Side-chain replacements in an antibody Fv against a Bartonella phage related protein

The target, a phage related protein from Bartonella (possibly one domain of it): MKADMDKIIREEARLIILKGLACERSETLSSAMIERLLYSYGIRRDRDFVHNELSWMEDQGAVTLKQMGSVFLRR

The starting Fv, with heavy and light chains each numbered sequentially: VH: EVQLQQSGPELEKPGASVKISCMASGYTFTQSFMNWVKQSNGKSLEWIGNILPLMSTTRYNQKFKDKATLTVDKSSSTAYMQLKSLTSEDSAVYYCARESDDSDVGGALDYWGQGTSVTVSS VL: DIVMTQSPATLSVTPGDRVSLSCRASQSIGTNLHWYQQKSHESPRLLIKYASESVIPSRFSGSGSGSDFTLSINSVEPEDVGVYYCQNNTGDTVTFGSGTKLEIK

Structure prediction before any mutation:
């Protein structure tokens, strides 16, 4: 079902974002870099998708969103 | 300033392997795709593939997926391309080129290495 | 797969001429088209990105969108001798045209 595929893609995107943040020494990535990272995994979604996922992850306490689109890993 | 310094010329026998390096400086190595391009007979350009160093995610031109292997060493800001099972058709100049990060989609190749000549002799 | 077709293959001109080099994509690519110059014994150099965005102010300008693109040289100089390539990057695949060789009579 389309709804099930969208959930899978969102969950995969979230895992990739967390792994990318963990791989970066500063544990910080820009939203633009996150888009490129997702793109390299074949997740070709627009900025709204990425921002919605980051907002959801912040609401869950996994990341912190800074001004100008910086994303910081929250432990 | 961005610089891409490639390893020197290679002369190899058919069936051998070669590993070409591309040392990057002047930018954050993890933030840009590194592309590899083959130039045959000083004219035709063929894209081999790219790699995003952050997590070593790769993409290959299907023509080259069984020929080339792309890797990186983040600690030295160096990208590598290994070519295996060399034949005379692999004789060419090989370039590394950085992809610009100013688009949501694929970018231009804004900085190029000097090229590495590979010659496969009989 | 996208095929990039460049024409003419060779262009012989007189210094001072305004010239145009053509690149056609086999399907619409929006403005995702870049132009490179390669002089003899040198690496390619980016001239124009995204169809019309000049990398360095120069006599080179780009135009077009969709499937038909043009690189224009306002007034050709002897130093412009070389091969010019168009290139598309879908984010999945990078494709080059076969090149246009520019030479001076």
């Amino acid at each position: 079902m389309k709804a099930d595929m969208d959930k899978i893609i969102r969950e995969e995107a979230r895992l990739i974002i967390l792994k990318g943040l963990a791989c970066e020494r500063s544990e910080t990535l820009s939203s633009a870099m996150i888009e490129r990272l997702l793109y390299s995994y074949g997740i070709r979604r627009d900025r709204d998708f990425v921002h919605n996922e980051l907002s959801w992850m912040e609401d869950q306490g996994a990341v912190t969103l800074k001004q100008m689109g910086s994303v910081f890993l929250r432990r | 300033e961005v610089q891409l310094q490639q390893s020197g010329p290679e002369l190899e026998k058919p069936g051998a392997s070669v590993k070409i390096s591309c040392m990057a400086s002047g930018y954050t190595f993890t933030q840009s795709f590194m592309n590899w391009v083959k130039q045959s007979n000083g004219k035709s350009l063929e894209w081999i593939g790219n790699i995003l160093p952050l997590m070593s995610t790769t993409r290959y031109n299907q023509k080259f997926k069984d020929k080339a292997t792309l890797t990186v060493d983040k600690s030295s800001s160096t990208a590598y391309m290994q070519l295996k099972s060399l034949t005379s058709e692999d004789s060419a100049v090989y370039y590394c080129a950085r992809e610009s990060d100013d688009s949501d989609v694929g970018g231009a190749l804004d900085y190029w290495g000097q090229g590495t000549s590979v010659t496969v002799s009989s | 797969d996208i095929v990039m077709t460049q024409s003419p293959a060779t262009l012989s001109v007189t210094p001072g001429d305004r010239v145009s080099l053509s690149c056609r994509a086999s399907q619409s690519i929006g403005t995702n088209l870049h132009w490179y110059q390669q002089k003899s014994h040198e690496s390619p150099r980016l001239l124009i990105k995204y169809a019309s965005e000049s990398v360095i102010p120069s006599r080179f300008s780009g135009s077009g969108s969709g499937s038909d693109f043009t690189l224009s040289i306002n007034s050709v100089e002897p130093e412009d001798v070389g091969v010019y390539y168009c290139q598309n990057n879908t984010g999945d695949t990078v494709t080059f045209g076969s090149g246009t060789k520019l030479e001076i009579k």

All structures and binding effects here were predicted by a model, and experiments might show otherwise.

1. The first variant was heavy L54S/E99D. L54, in CDR-H2, lay against target E24, L29 and L37, while E99, in CDR-H3, only grazed target R36. Per the model, binding fell far below that of the starting design, which remained the template for further replacements. No reliable pose emerged. Serine probably gave up useful nonpolar contact, although the shortened acid may have contributed.

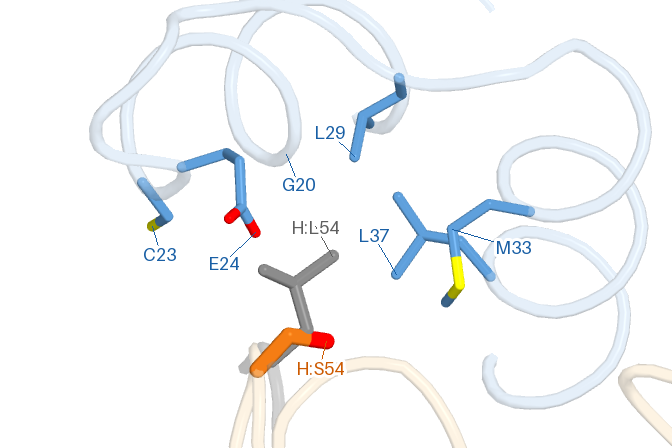
Heavy L54S overlaid on the earlier pose near target E24, L29 and L37, with the old side chain gray, the new one orange and target residues blue. Here and below, any dashes link polar atoms that lie close in one sampled model; the text follows the consensus of the predictions, so the two can differ.

2. Light G91Y added an aromatic ring in CDR-L3, where glycine had brushed target Y39. The predicted outcome for target engagement was essentially no change, and the template stayed. The ring rested against target Y39, and heavy L54 and S103 gained contacts. However, the backbone hydrogen bond from light T90 to target Y39 was lost, as was the contact of heavy D101 with target R36, so gains and losses may have cancelled.

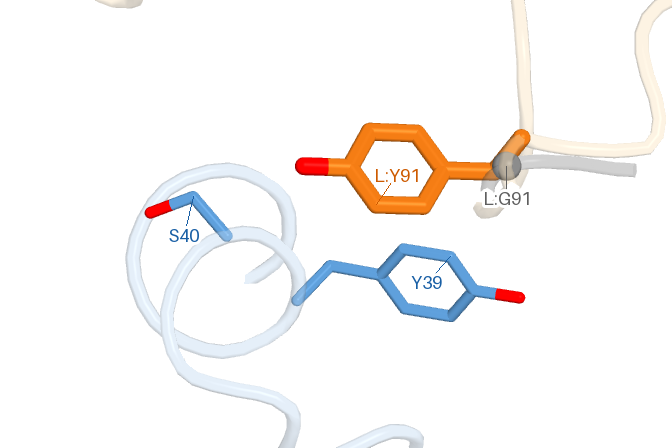
Light G91Y with target Y39 and S40.

3. Light G91A put just a methyl group on the same glycine beside target Y39. This variant was computed to be about on par with the template and was not kept. Alanine met target Y39, while heavy D101 again lost target R36. Extra contact here seemed to buy little, whether from a small side chain or a large one.

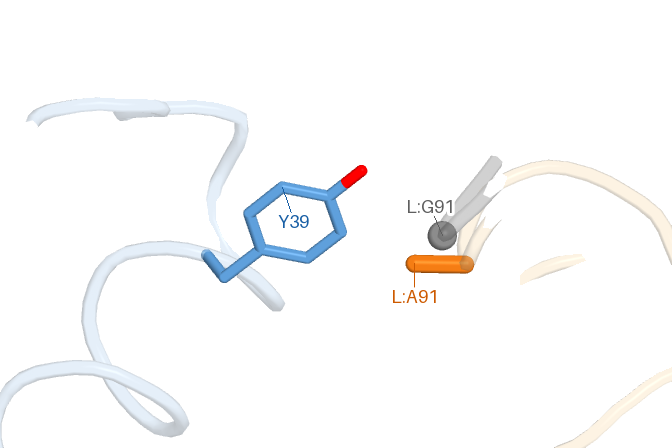
Light G91A beside target Y39.

4. Heavy M55F/S100V/D104S altered CDR-H2 and CDR-H3. M55 had nestled among target K19, G20, C23, L37 and Y41, S100 had skimmed target R36, and D104 had sat near the like-charged target E35. Following these replacements, the modelled complex was much less stable, and the variant was dropped. The model could not place it with confidence. A rigid ring may have fitted poorly where methionine could bend, but no replacement was tested separately.

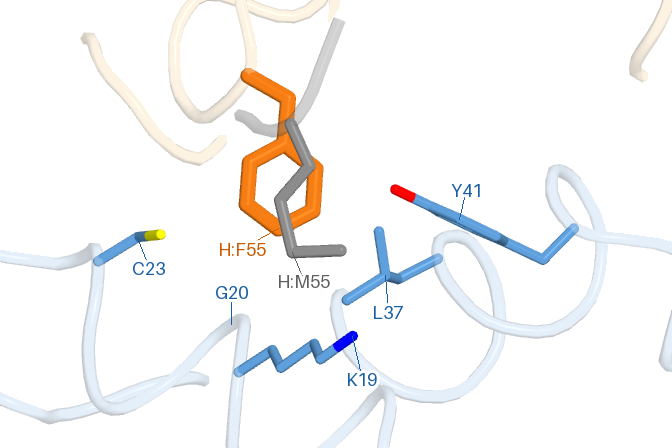
Heavy M55F among target K19, G20, C23, L37 and Y41.

5. Heavy L52R/D104T replaced a CDR-H2 leucine touching target M33, L37 and S40, along with the aspartate near target E35. Once both were in the sequence, predicted affinity was far lower, so the template stood. There was no dependable pose. Arginine plausibly suited this largely nonpolar patch badly, especially with target R36 nearby, though losing D104 could also have mattered.

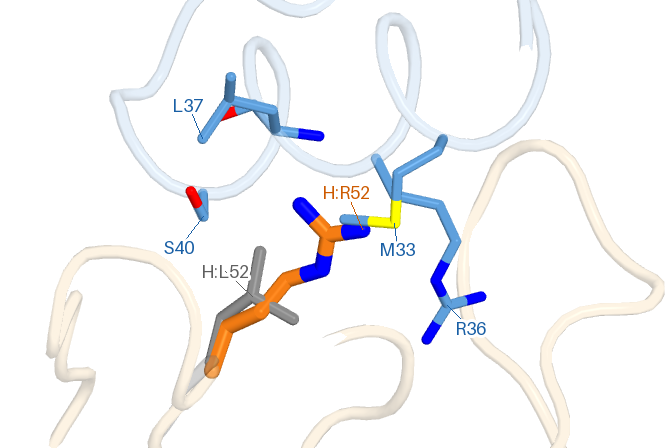
Heavy L52R overlaid on the earlier pose, with target M33, R36, L37 and S40.

6. Heavy T30V/D101L made two polar positions nonpolar. T30, in CDR-H1, had hydrogen-bonded to target E24, and D101, in CDR-H3, had leaned on target R36. Per the model, binding moved upward, and this variant became the template. V30 made only slight contact with target E24 and M33, and L101 with target R36. Elsewhere, heavy L52 gained target R36, heavy L54 gained target M33, and heavy D104 formed a salt bridge with target R47. The benefit may therefore have come from neighbours settling differently, and neither replacement could be credited alone.

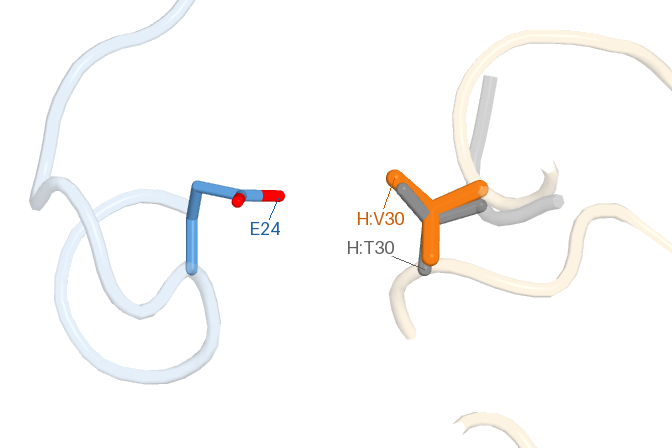
Heavy T30V near target E24.

7. Heavy T57I came with light G91A. T57, in CDR-H2, had hydrogen-bonded to target S40 and lain against it and Y41, while G91 had grazed target Y39. The predicted outcome for engagement was a large loss, and the pair was discarded. No convincing pose was found. Since G91A had been neutral on the earlier template, the likelier cause was isoleucine, which lacks the hydroxyl for that hydrogen bond.

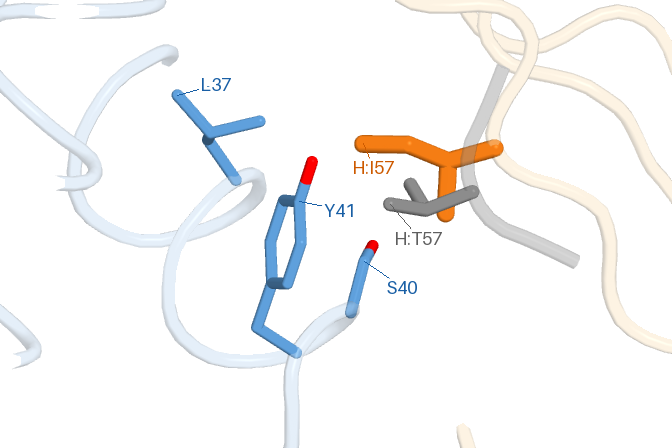
Heavy T57I with target L37, S40 and Y41.

8. Heavy R59W/S103N changed two residues making only faint contact in this template: R59, in CDR-H2, with target Y39 and S40, and S103, in CDR-H3, with target R36. The variant was predicted to bind about as tightly as the template, which was retained. W59 brushed target R44, and N103 brushed target E35 and R47. Slight contacts had been exchanged for other slight contacts, consistent with the small effect.

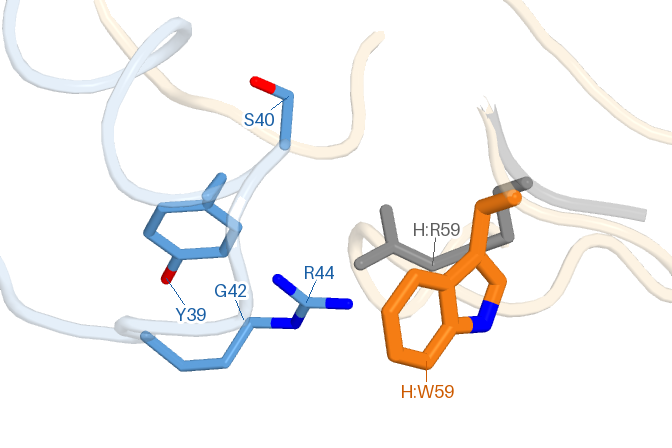
Heavy R59W with target Y39, S40, G42 and R44.

9. Next came heavy L52Y/R59N/L101M. L52 had been seated against target M33, R36, L37 and S40, whereas R59 only skimmed target Y39 and S40, and L101 target R36. Following the three replacements, the computed complex was far less stable, and none was kept. Its pose was uncertain. Tyrosine may have been too bulky for the leucine's site, though the other changes clouded that reading.

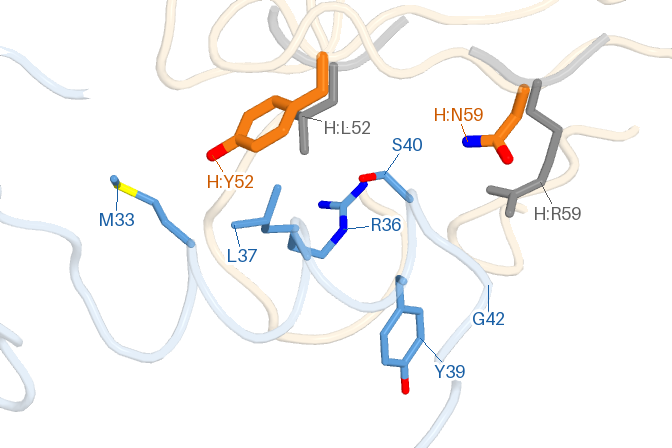
Heavy L52Y and R59N with target M33, R36, L37, Y39 and S40.

10. Heavy V30I/L52G enlarged the valine at the fringe of target E24 and M33 and removed the side chain resting on target M33, R36, L37 and S40. With these in place, expected affinity was much lower, and the template was unchanged. The model gave no trustworthy pose. Glycine would leave a gap and loosen the loop. Arginine, tyrosine and glycine at heavy 52 had now all accompanied large losses, suggesting a need for leucine's size and nonpolar character.

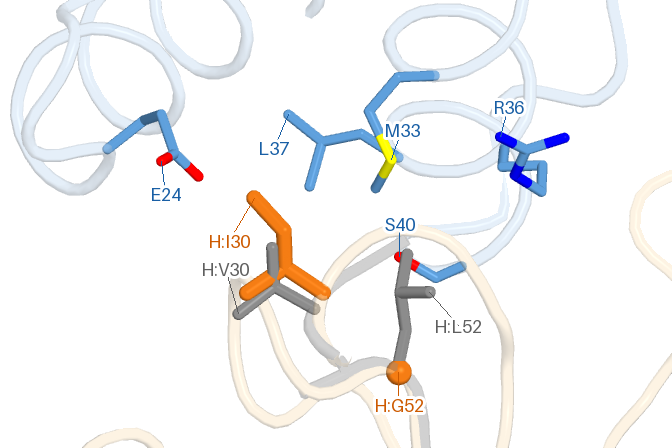
Heavy L52G and V30I overlaid on the earlier pose, with target E24, M33, R36, L37 and S40.

11. Heavy V30W/M55I/V105L touched all three heavy CDRs. V30 had grazed target E24 and M33, M55 had contacted target K19, L37 and Y41, and V105 had rested on target Y39. Per the model, binding dropped steeply, and the variant was set aside. It could not be placed reliably. All three positions stayed hydrophobic, which pointed to size or shape without showing which replacement was responsible.

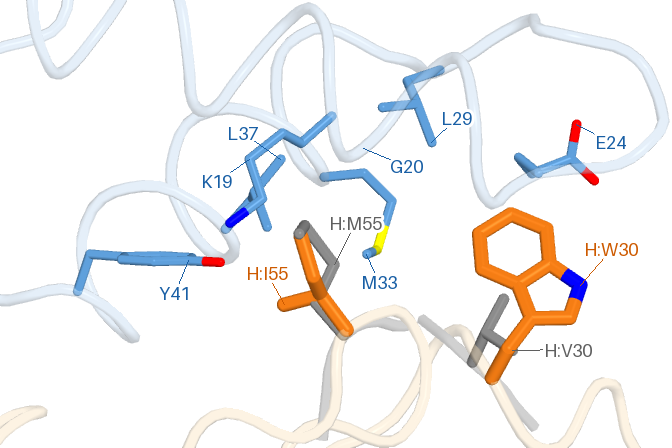
Heavy M55I and V30W with target K19, G20, E24, L29, M33, L37 and Y41.

12. Heavy Q31H/S103N was combined with light D92G. Q31, in CDR-H1, had contacted target M33 and made a backbone hydrogen bond with target R36, which S103 only brushed. Light D92, in CDR-L3, had formed a salt bridge with target R44. The predicted outcome for engagement was an improvement, and all three entered the template. H31 kept the glutamine's contacts and added a hydrogen bond to target E24. N103 and light G92 made backbone hydrogen bonds with target R36 and Y39, respectively. Together these may have outweighed the lost salt bridge and the new proximity of heavy R59 to the like-charged target R44.

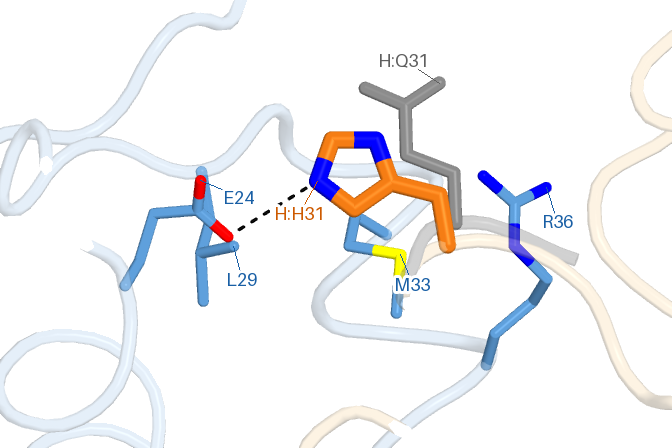
Heavy Q31H with target E24, L29, M33 and R36.

13. Heavy F33I was paired with light G91V. F33, in CDR-H1, had lain against target R36 and S40, and G91 now made a backbone hydrogen bond with target Y39. The variant was computed to be far looser than the template and was not carried forward. No credible pose resulted. Isoleucine cannot offer arginine a flat aromatic face, and branched valine may have strained the light loop, so either could have been responsible.

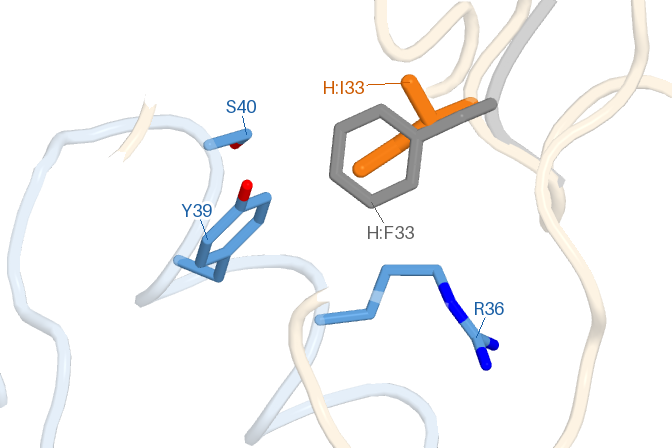
Heavy F33I with target R36, Y39 and S40.

14. Heavy M55V, on its own, shortened the side chain touching target K19, L37 and Y41. Following this replacement, the modelled complex was more stable, and the variant became the template. V55 kept target L37 and Y41 and exchanged K19 for C23. Heavy L54 gained target E24 but lost M33 and L37, and heavy L52 also lost target L37. These mixed changes did not clearly explain the gain, though a compact, less flexible side chain may have suited the site.

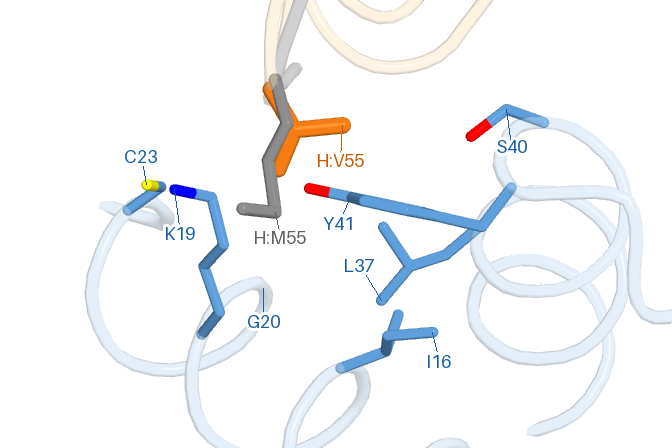
Heavy M55V among target K19, C23, L37 and Y41.

15. Heavy V55M/R59W came with light I29V. V55 had contacted target C23, L37 and Y41, R59 had sat near target R44, and light I29, in CDR-L1, had no steady target contact. Once these were in the sequence, predicted affinity was far lower, and the template was kept. M55 returned to target K19, L37 and Y41, and W59 lay against target R44. Heavy L54 regained target L37 but lost C23 and E24. Undoing the valine probably accounted for some of the loss, but perhaps not all.

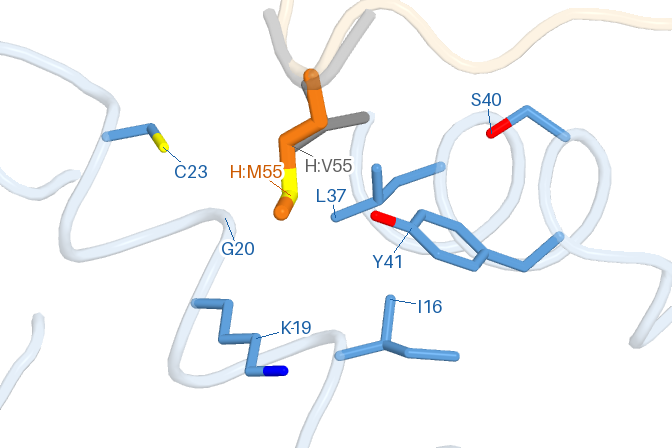
Heavy V55M among target K19, C23, L37 and Y41.

16. Heavy R59W was joined by light G91V. R59 had been close to the positive target R44, and G91 had skimmed target Y39 and R44. Per the model, binding moved sharply downward, so neither was adopted. W59 rested on target R44, V91 made the same faint contacts as glycine, and heavy L52 lost target R36. These small shifts did little to explain so large a drop.

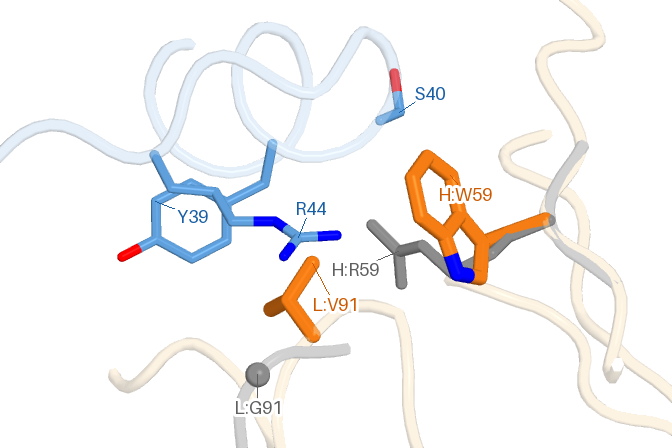
Heavy R59W and light G91V with target Y39, S40 and R44.

17. Heavy L54Y/T57D/R59H reworked CDR-H2. L54 had touched target C23, E24 and L29, T57 had hydrogen-bonded to target S40 beside Y41, and R59 had neighboured target R44. The predicted outcome for engagement was a heavy loss, leaving the template in place. The pose could not be established. Added bulk at 54 or a partly buried charge at 57 were plausible causes, but were not separated from the histidine.

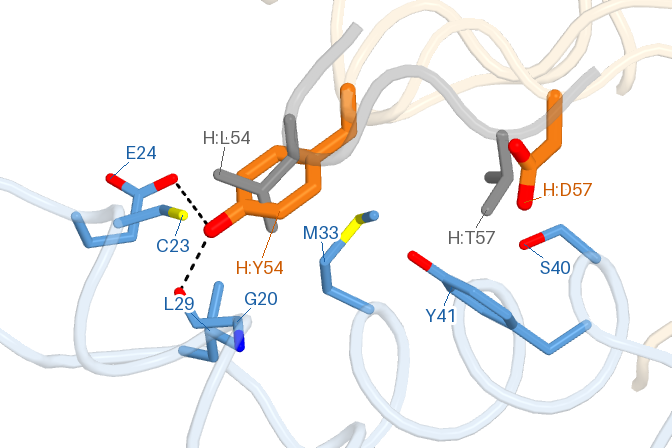
Heavy L54Y and T57D with target C23, E24, L29, S40 and Y41.

18. Heavy R59W alone removed the positive charge near target R44. The variant was predicted to be much looser than the template and was dropped. It had no reliable pose. This replacement could thus have sufficed for the losses in variants 15 and 16. Because it had been tolerated alongside S103N in variant 8, its cost apparently depended on the surrounding sequence, for reasons the contacts did not reveal.

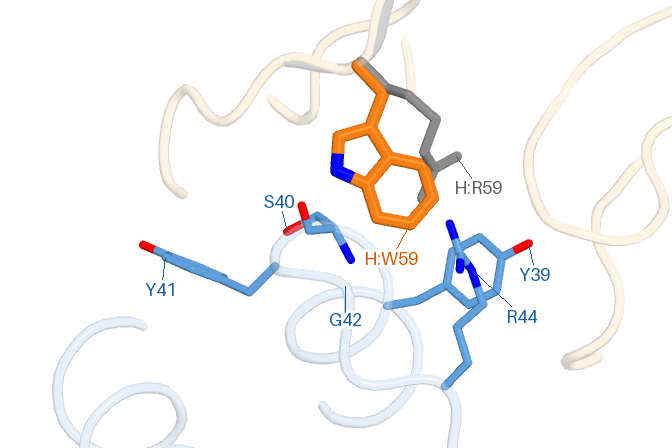
Heavy R59W overlaid on the earlier pose, with target Y39, S40, Y41, G42 and R44.

The best design was variant 14, carrying heavy T30V/Q31H/M55V/D101L/S103N and light D92G. It was predicted to bind far better than the starting Fv, with moderate confidence in the modelled interface.

Its sequence: VH: EVQLQQSGPELEKPGASVKISCMASGYTFVHSFMNWVKQSNGKSLEWIGNILPLVSTTRYNQKFKDKATLTVDKSSSTAYMQLKSLTSEDSAVYYCARESLDNDVGGALDYWGQGTSVTVSS VL: DIVMTQSPATLSVTPGDRVSLSCRASQSIGTNLHWYQQKSHESPRLLIKYASESVIPSRFSGSGSGSDFTLSINSVEPEDVGVYYCQNNTGGTVTFGSGTKLEIK

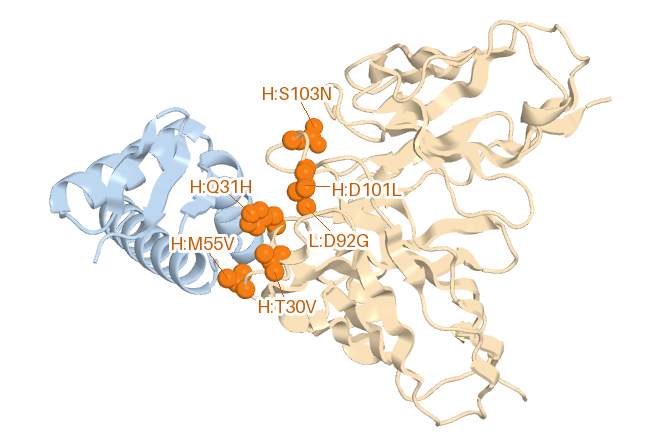
The whole final complex, with the target pale blue, the binder pale orange and side chains that differ from the start as orange spheres.

Against this mostly helical site, the predictions favored an interface carried by the heavy chain, with modestly sized aliphatic residues in CDR-H2: L52 against target M33, R36 and S40, L54 against target C23, E24 and L29, and V55 against target C23, L37 and Y41. Valine at 55 was the only gain traced to a single replacement. The best design also kept aromatic heavy F33 against target R36 and S40, the hydroxyl of heavy T57 at target S40, and heavy V105 on target Y39.

Around that core, the predictions favored polar partners: heavy H31 for target E24, acidic heavy D104 for target R47, and backbone hydrogen bonds from heavy N103 to target R36 and from light G92 to target Y39. Nonpolar heavy V30 and L101 helped as a pair despite little direct contact, while alanine or tyrosine at light 91 added nothing.

The predictions argued against aromatic bulk at heavy 52, 54 or 55, against shrinking 52 or 54, and against adding charge at 52 or 57, though this evidence came from combined replacements. They also disfavored valine at light 91, likewise never tested alone, and tryptophan at heavy 59 in the final template, where arginine fared better despite lying near target R44.